# Nanobody substitutions against a bacterial ACT domain

The target is an ACT domain-containing protein from the PVC group of bacteria, and the sequence used may be just one domain of it. The binding site is a set of β-strands rich in hydrophobic side chains, bordered by a loop with acidic residues. The binder is a 125-residue nanobody.

Target sequence: MGSTLFFLYEDRPGVIGAIGRLLADAHINIEDMRNPHDRETNRSLAILKVNQQVSTEVMERIRTEITARAAFYIKF

Starting nanobody: QVQLQESGGGLVQAGGSLRLSCAASGRTFSNLLMGWFRQAPGKEREFVATIILGFGTTYYTDSVKGRFTISRDNAKNTVYLQMNSLKPDDTAVYYCAANSNPLFDLTDPDDVDYWGQGTQVTVSS

Backbone model:
Amino acid sequence: MGSTLFFLYEDRPGVIGAIGRLLADAHINIEDMRNPHDRETNRSLAILKVNQQVSTEVMERIRTEITARAAFYIKF
Amino acid sequence: QVQLQESGGGLVQAGGSLRLSCAASGRTFSNLLMGWFRQAPGKEREFVATIILGFGTTYYTDSVKGRFTISRDNAKNTVYLQMNSLKPDDTAVYYCAANSNPLFDLTDPDDVDYWGQGTQVTVSS
């Protein structure tokens, strides 16, 4: 039982670190991650597979902390 | 205020193929995701596929993986769903979907902000 999380953000240093810290604070382990970058828009997409479902509150906290343009997820 | 128009549905025999199209219009197209849901008679609307437009990243529900391919036209606000090896269980109304909220469950129809009117796909045995 897990989730895939997606965060779309303006590319800049520190974002992946913040996501990792906030997930760790919520006791959520990251099992896989990809981070493609779109050079045309200078935006990046963080794609994280985690070992549990993530609450809307945790997702909103991350979205706000990193100023993401969008956050979305798939539950299993 | 995004408008979505599906096309390409129809009747096809099992094993056949169809290609659905969804054209998006409205204000400056800034949606980052477009996708497809489907609804069989008597069932809830279920997620089928999505594409993240700026990245080309795709995700599919397990029952269609390997048979359906979502893609986009770089020159237009249009996404396609190529449906191959169709089965009677794929019979449904297919809806194009788009999100504008900054936080959502990708597979939850209740989190979709914009729907097309739907296009019927019927797969006969």

Residues are numbered sequentially along each chain, not by an antibody scheme. Every structure and outcome here is a computer prediction, not a measurement.

In the starting design, CDR3 runs alongside the target's A71 to I74, forming backbone hydrogen bonds with A71 and Y73. CDR2 covers the target's F6 and L45 and reaches its P36 to D38 loop, while CDR1 meets its L8 and F72. Each trial modifies the running best, initially this design, and is compared with it.

## Trial 1: F55L and L106V

With F55L in CDR2 and L106V in CDR3, computed binding goes down. The binder's F55 lies against the target's L8, P36, H37, D38, R43, S44 and L45, whereas leucine reaches only D38 and L45. V106 keeps the backbone hydrogen bond to the target's Y73 and the contact with I74, adding contacts with F72 and Y73. The lost ring is the likelier cause, though the substitutions are not tested separately. Neither is kept.

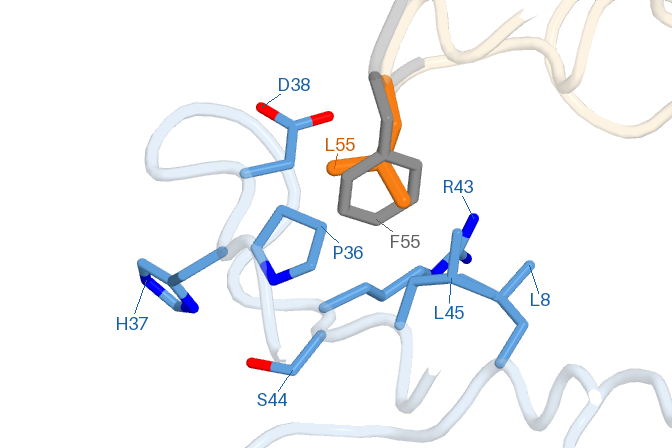
F55L beside the target's L8, P36 to D38 and R43 to L45, with the old side chain in gray, the new one in orange and target residues in blue. Here and below, any dashes link polar atoms that lie close in one sampled model; the text follows the consensus of the predictions, so the two can differ.

## Trial 2: D105L

D105L in CDR3 lowers computed binding. Aspartate rests against the target's Y73, and leucine extends that contact to I74 and K75, so the contacts alone do not explain the drop. A negative charge may suit the neighborhood of K75, although no salt bridge is seen. D105 stays.

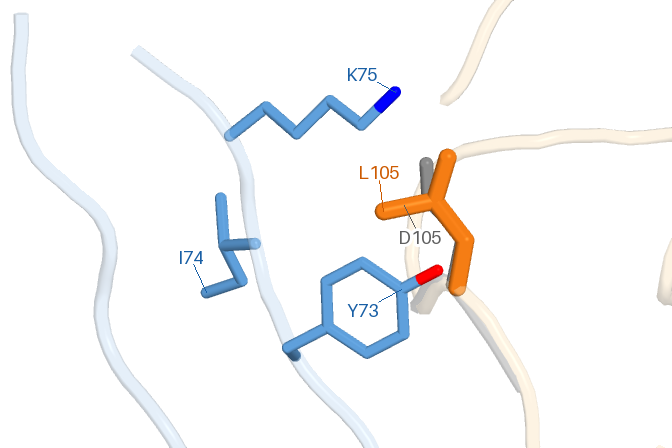
D105L with the target's Y73, I74 and K75.

## Trial 3: I52L

Computed binding falls with I52L in CDR2. Both isomers touch the target's F6, L45 and F72, a hydrophobic patch that should suit either. The β-branched isoleucine may fit it more closely or hold the loop's shape better, but the contacts show no difference. I52 is retained.

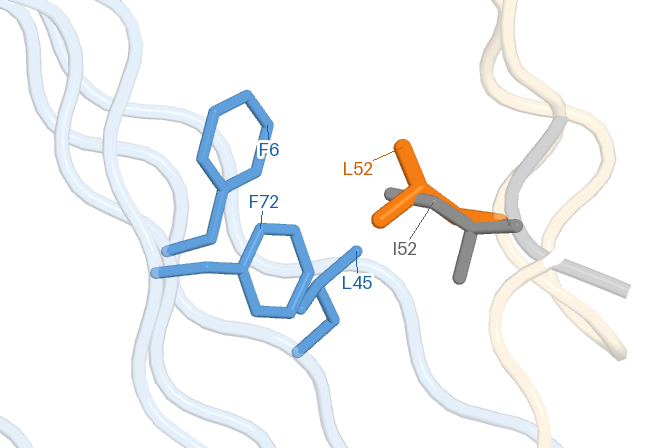
I52L with the target's F6, L45 and F72.

## Trial 4: L106D

L106D in CDR3 sends computed binding sharply down. The backbone hydrogen bond to the target's Y73 survives, but the contact with I74 disappears. The binder's F104 gains a contact with Y73, yet its P102 loses both R63 and the hydrogen bond to A71, and its L103 leaves M59. A carboxylate is probably costly on this hydrophobic surface and appears to unsettle the loop. The substitution is discarded.

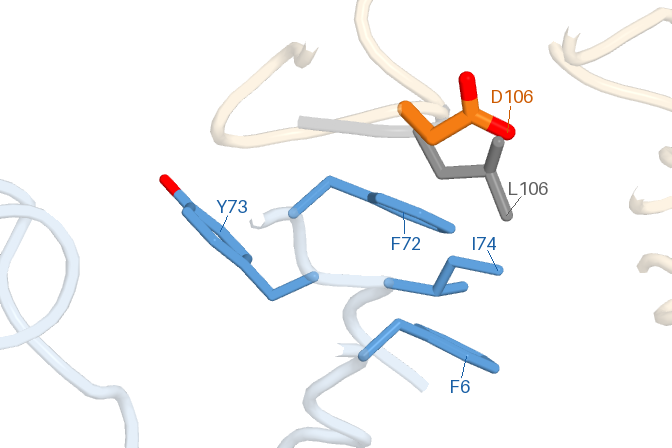
L106D with the target's F6, F72, Y73 and I74.

## Trial 5: F55Q

Replacing F55 in CDR2 with glutamine reduces computed binding. The ring's broad contact with the target's L8, L45 and P36 to D38 loop is gone, and glutamine finds no stable partner. The binder's L53 picks up the target's L8 and D38, evidently without making up the loss. A flexible polar side chain seems a poor stand-in for the ring, and F55 remains.

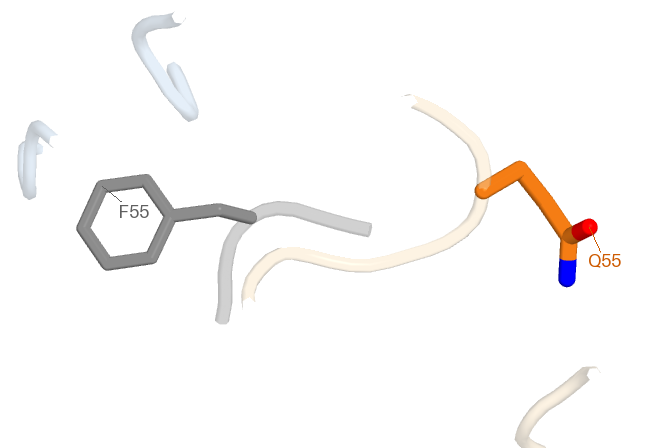
F55Q, with the old binder superposed on the new pose and no target residue near enough to draw.

## Trial 6: T57A and P102E

T57A in CDR2 together with P102E in CDR3 leaves computed binding about the same. Threonine only grazes the target's L45 and I47, and alanine has no lasting contact. E102 preserves proline's contact with the target's R63 and its backbone hydrogen bond to A71, and adds a salt bridge to R63. The bridge may be worth little, or the alanine may offset it. The running best is unchanged.

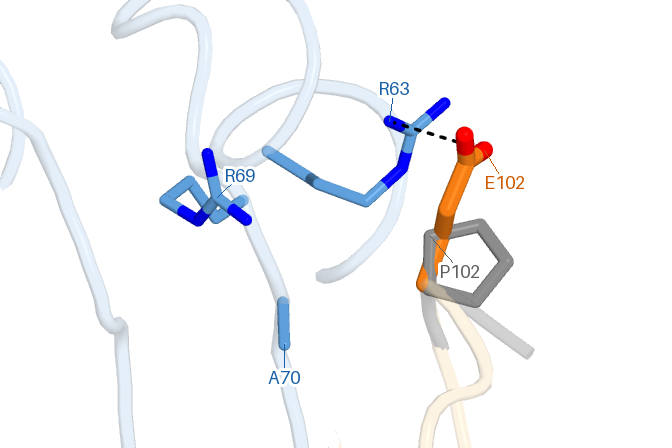
P102E with the target's R63, R69 and A70.

## Trial 7: L33F

L33F in CDR1 brings a large drop in computed binding. Leucine and phenylalanine both contact the target's F72, so the contacts give no clear reason. One possibility is that the larger, rigid ring crowds a space that leucine already fills. L33 is kept.

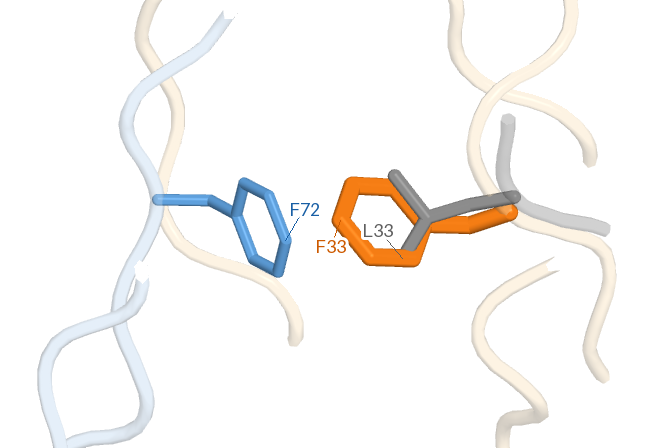
L33F with the target's F72.

## Trial 8: F55G

With F55G in CDR2, computed binding goes down steeply. Glycine holds none of the ring's contacts. The binder's L53 again meets the target's L8 and D38, and its N31 forms a hydrogen bond to R69, but these do not compensate. The loss exceeds that of F55Q, perhaps because glycine also loosens the loop. F55 stays in place.

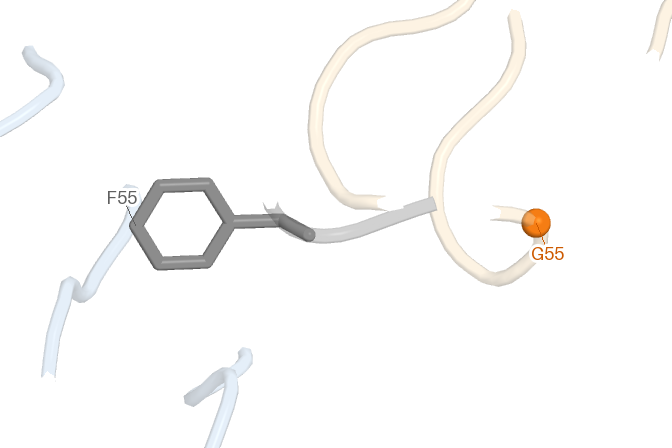
F55G, with the old binder overlaid on the new pose and no target residue close enough to show.

## Trial 9: G54R

G54R in CDR2 raises computed binding. Glycine merely brushes the target's D38, while arginine forms salt bridges with D38 and E40. Elsewhere the binder's L106 gains the target's F6, and its L103 loses M59. A long, positively charged side chain complements the acidic loop, which probably accounts for the gain. This design becomes the running best.

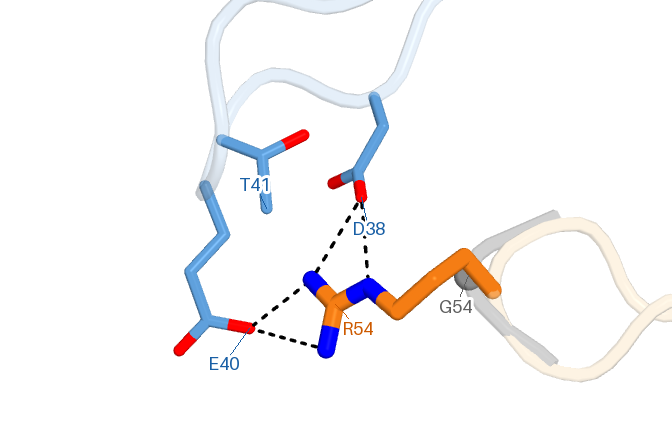
G54R with the target's D38, E40 and T41.

## Trial 10: F55V, N101Y and L106F

Combining F55V in CDR2 with N101Y and L106F in CDR3 makes computed binding fall sharply. The complex can no longer be modelled with confidence, so the new contacts cannot be read. Beforehand, F55 spans the target's L8, L45 and acidic loop, N101 skims A70, and L106 meets F6, F72 and I74. Losing the ring at 55 is a plausible cause, given the earlier trials, but added bulk in CDR3 could also contribute. All three are dropped.

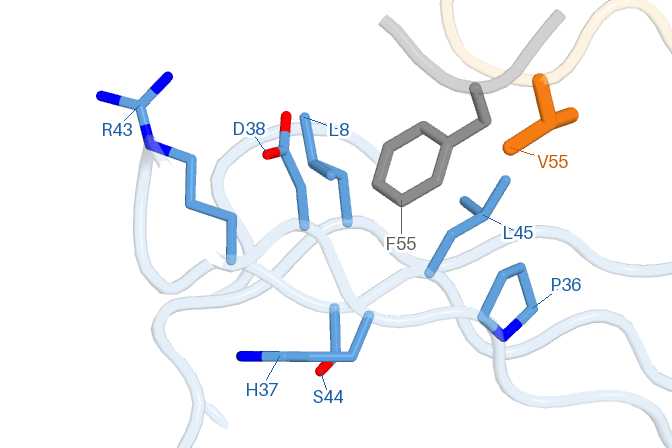
F55V with the target's L8, P36 to D38 and R43 to L45.

## Trial 11: Y59H and L106I

Computed binding holds roughly level with Y59H in CDR2 and L106I in CDR3. Tyrosine contacts the target's F6 and I74, and the smaller histidine keeps only I74. Isoleucine reproduces leucine's contacts with the target's F6, F72 and I74, along with the backbone hydrogen bond to Y73. Both may be tolerated, or small effects may cancel. The G54R design remains the running best.

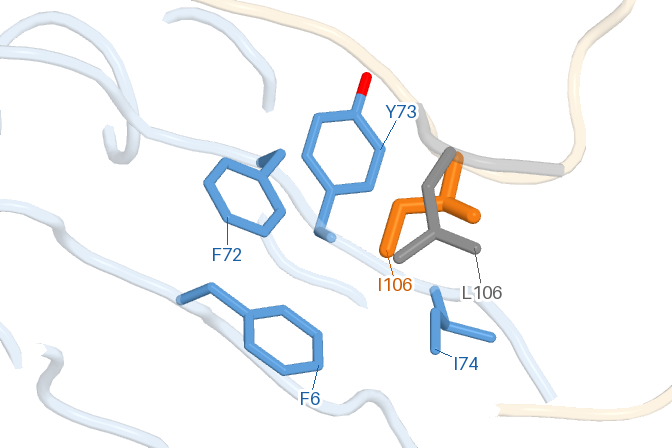
L106I with the target's F6, F72, Y73 and I74.

## Trial 12: L103P, F104G and L106I

L103P, F104G and L106I, all in CDR3, together take computed binding up. Where leucine lay against the target's A71, proline only lightly touches A71 and F72. G104 gives up the ring's contact with F72 and the backbone hydrogen bond to A71, but keeps the one to Y73. I106 also bonds to Y73 and retains F72 and I74, though not F6. The binder's P102 loses R63 and its own bond to A71, while its L32 gains F72.

These contacts, mostly losses, do not explain the improvement. Proline and glycine may allow a less strained loop, but no single substitution can be credited. All three enter the running best.

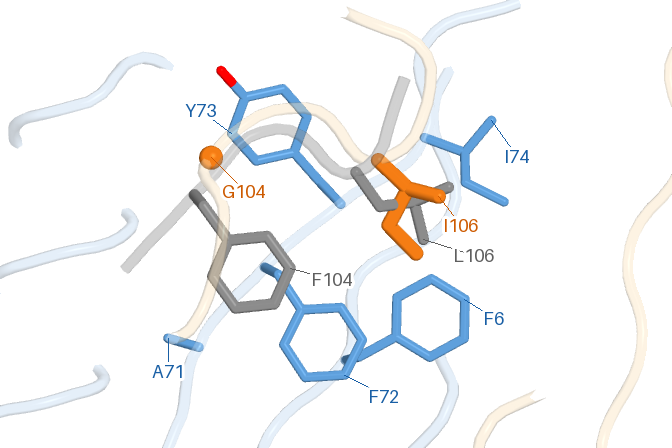
L106I and F104G with the target's F6 and A71 to I74.

## Trial 13: N101Q

N101Q in CDR3 makes no appreciable difference to computed binding. Neither amide has a persistent contact with the target, so the extra methylene presumably has nothing to act on. N101 is retained.

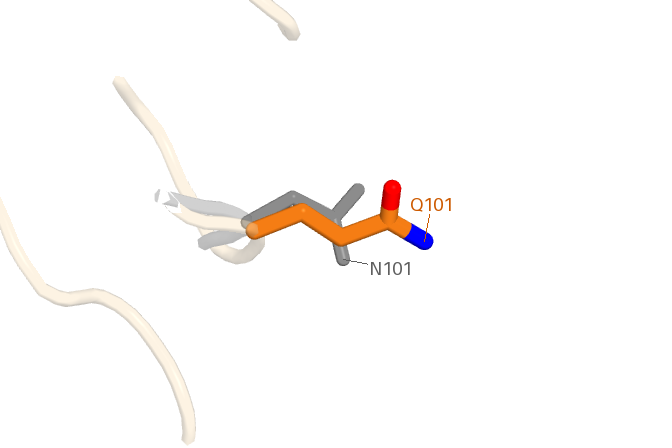
N101Q, with no target residue near enough to draw.

## Trial 14: L32I and T57V

Computed binding rises with L32I in CDR1 and T57V in CDR2. Leucine at 32 touches only the target's F72, whereas isoleucine also reaches L8 and R69. Threonine at 57 sits at the fringe of the target's R34 and I47, and valine, with a methyl in place of the hydroxyl, settles against I47. The binder's S100 also gains a backbone hydrogen bond to R69. Better hydrophobic fit at either position could be responsible, and both substitutions are carried forward.

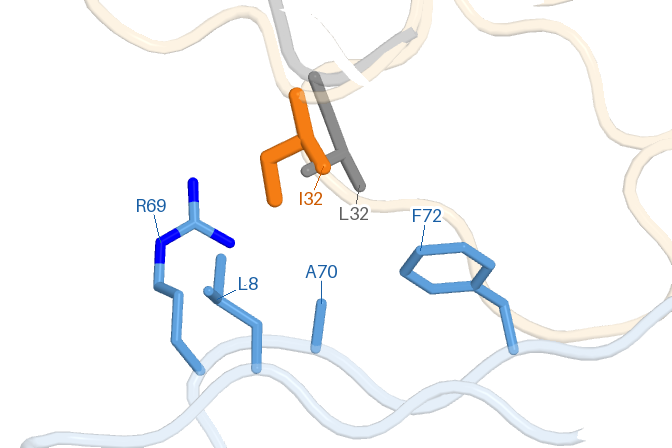
L32I with the target's L8, R69, A70 and F72.

## Trial 15: I32Y

I32Y in CDR1 takes computed binding down. Tyrosine keeps the target's L8 and reaches A70, but loses R69 and F72. The binder's L33 and P102 also lose F72, and the hydrogen bond from S100 to R69 disappears, although P103 gains F72. The bulky ring seems to disturb the cluster around the target's F72. I32 stays.

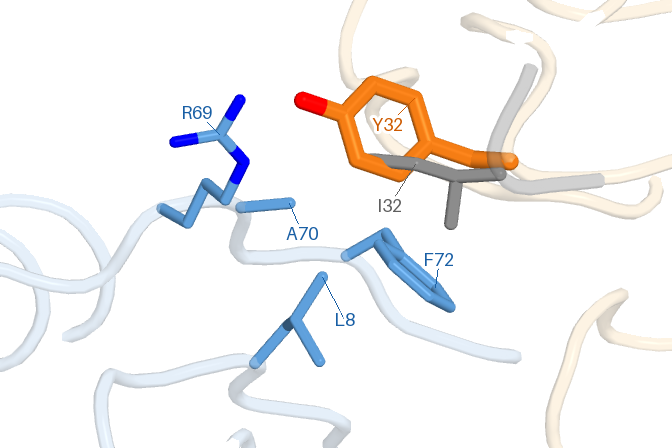
I32Y with the target's L8, R69, A70 and F72.

## Trial 16: L33F and R54I

Pairing L33F in CDR1 with R54I in CDR2 cuts computed binding heavily. Isoleucine still touches the target's D38 but cannot form arginine's salt bridges to D38 and E40. F33 contacts F72 as leucine does, yet the binder's I32 loses L8 and R69, and S100 loses its hydrogen bond. L33F alone causes a large drop in trial 7, so the missing charge need not be the main cause. Neither substitution is kept.

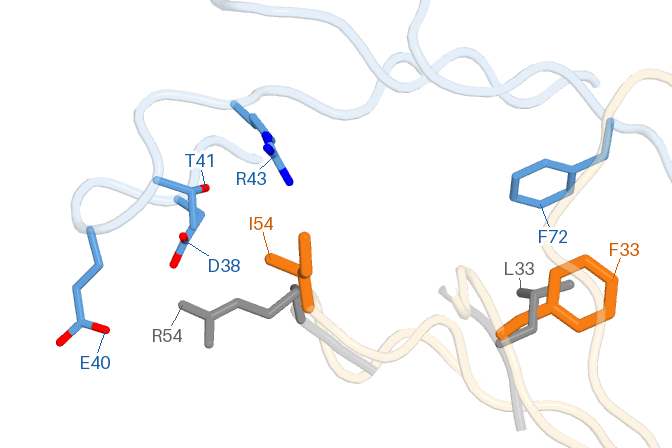
R54I and L33F with the target's D38, E40, T41, R43 and F72.

## The final design

The best design overall comes from trial 14 and carries L32I, G54R, T57V, L103P, F104G and L106I. Its computed binding is far above that of the starting design, and its interface is predicted with confidence.

Final nanobody: QVQLQESGGGLVQAGGSLRLSCAASGRTFSNILMGWFRQAPGKEREFVATIILRFGVTYYTDSVKGRFTISRDNAKNTVYLQMNSLKPDDTAVYYCAANSNPPGDITDPDDVDYWGQGTQVTVSS

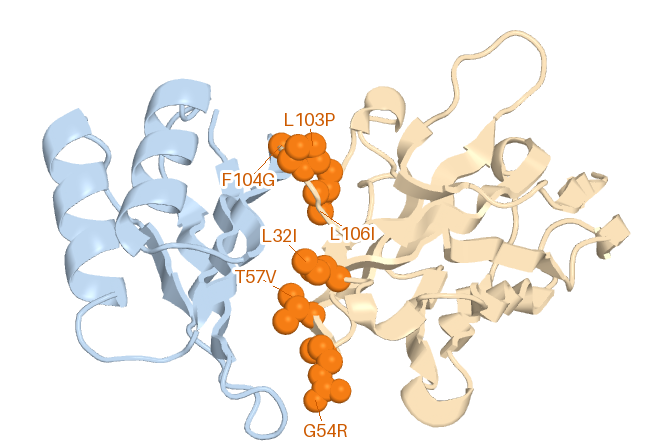
The final complex, with the target in pale blue, the binder in pale orange and the side chains that differ from the start as orange spheres.

## What this target wants from a binder

The predictions favor compact aliphatic side chains around the target's F72 and its hydrophobic neighbors: isoleucine at binder positions 32 and 52, leucine at 33, and leucine or isoleucine at 106. Valine at 57 meets the target's I47, though its benefit is seen only together with L32I.

At the target's acidic loop, they favor arginine at binder position 54, pairing with D38 and E40, and phenylalanine at 55, spanning from that loop to L8 and L45. In CDR3, the favored arrangement keeps backbone hydrogen bonds from 104 and 106 to the target's Y73, with aspartate at 105. Position 104 does not need its ring, at least alongside P103 and I106.

The predictions disfavor aromatic rings at binder positions 32 and 33, leucine at 52 or 105, aspartate at 106, and smaller or polar replacements for F55. Added contacts are no guarantee of a gain: D105L touches more of the target and lowers computed binding, while the reshaped CDR3 touches less and raises it.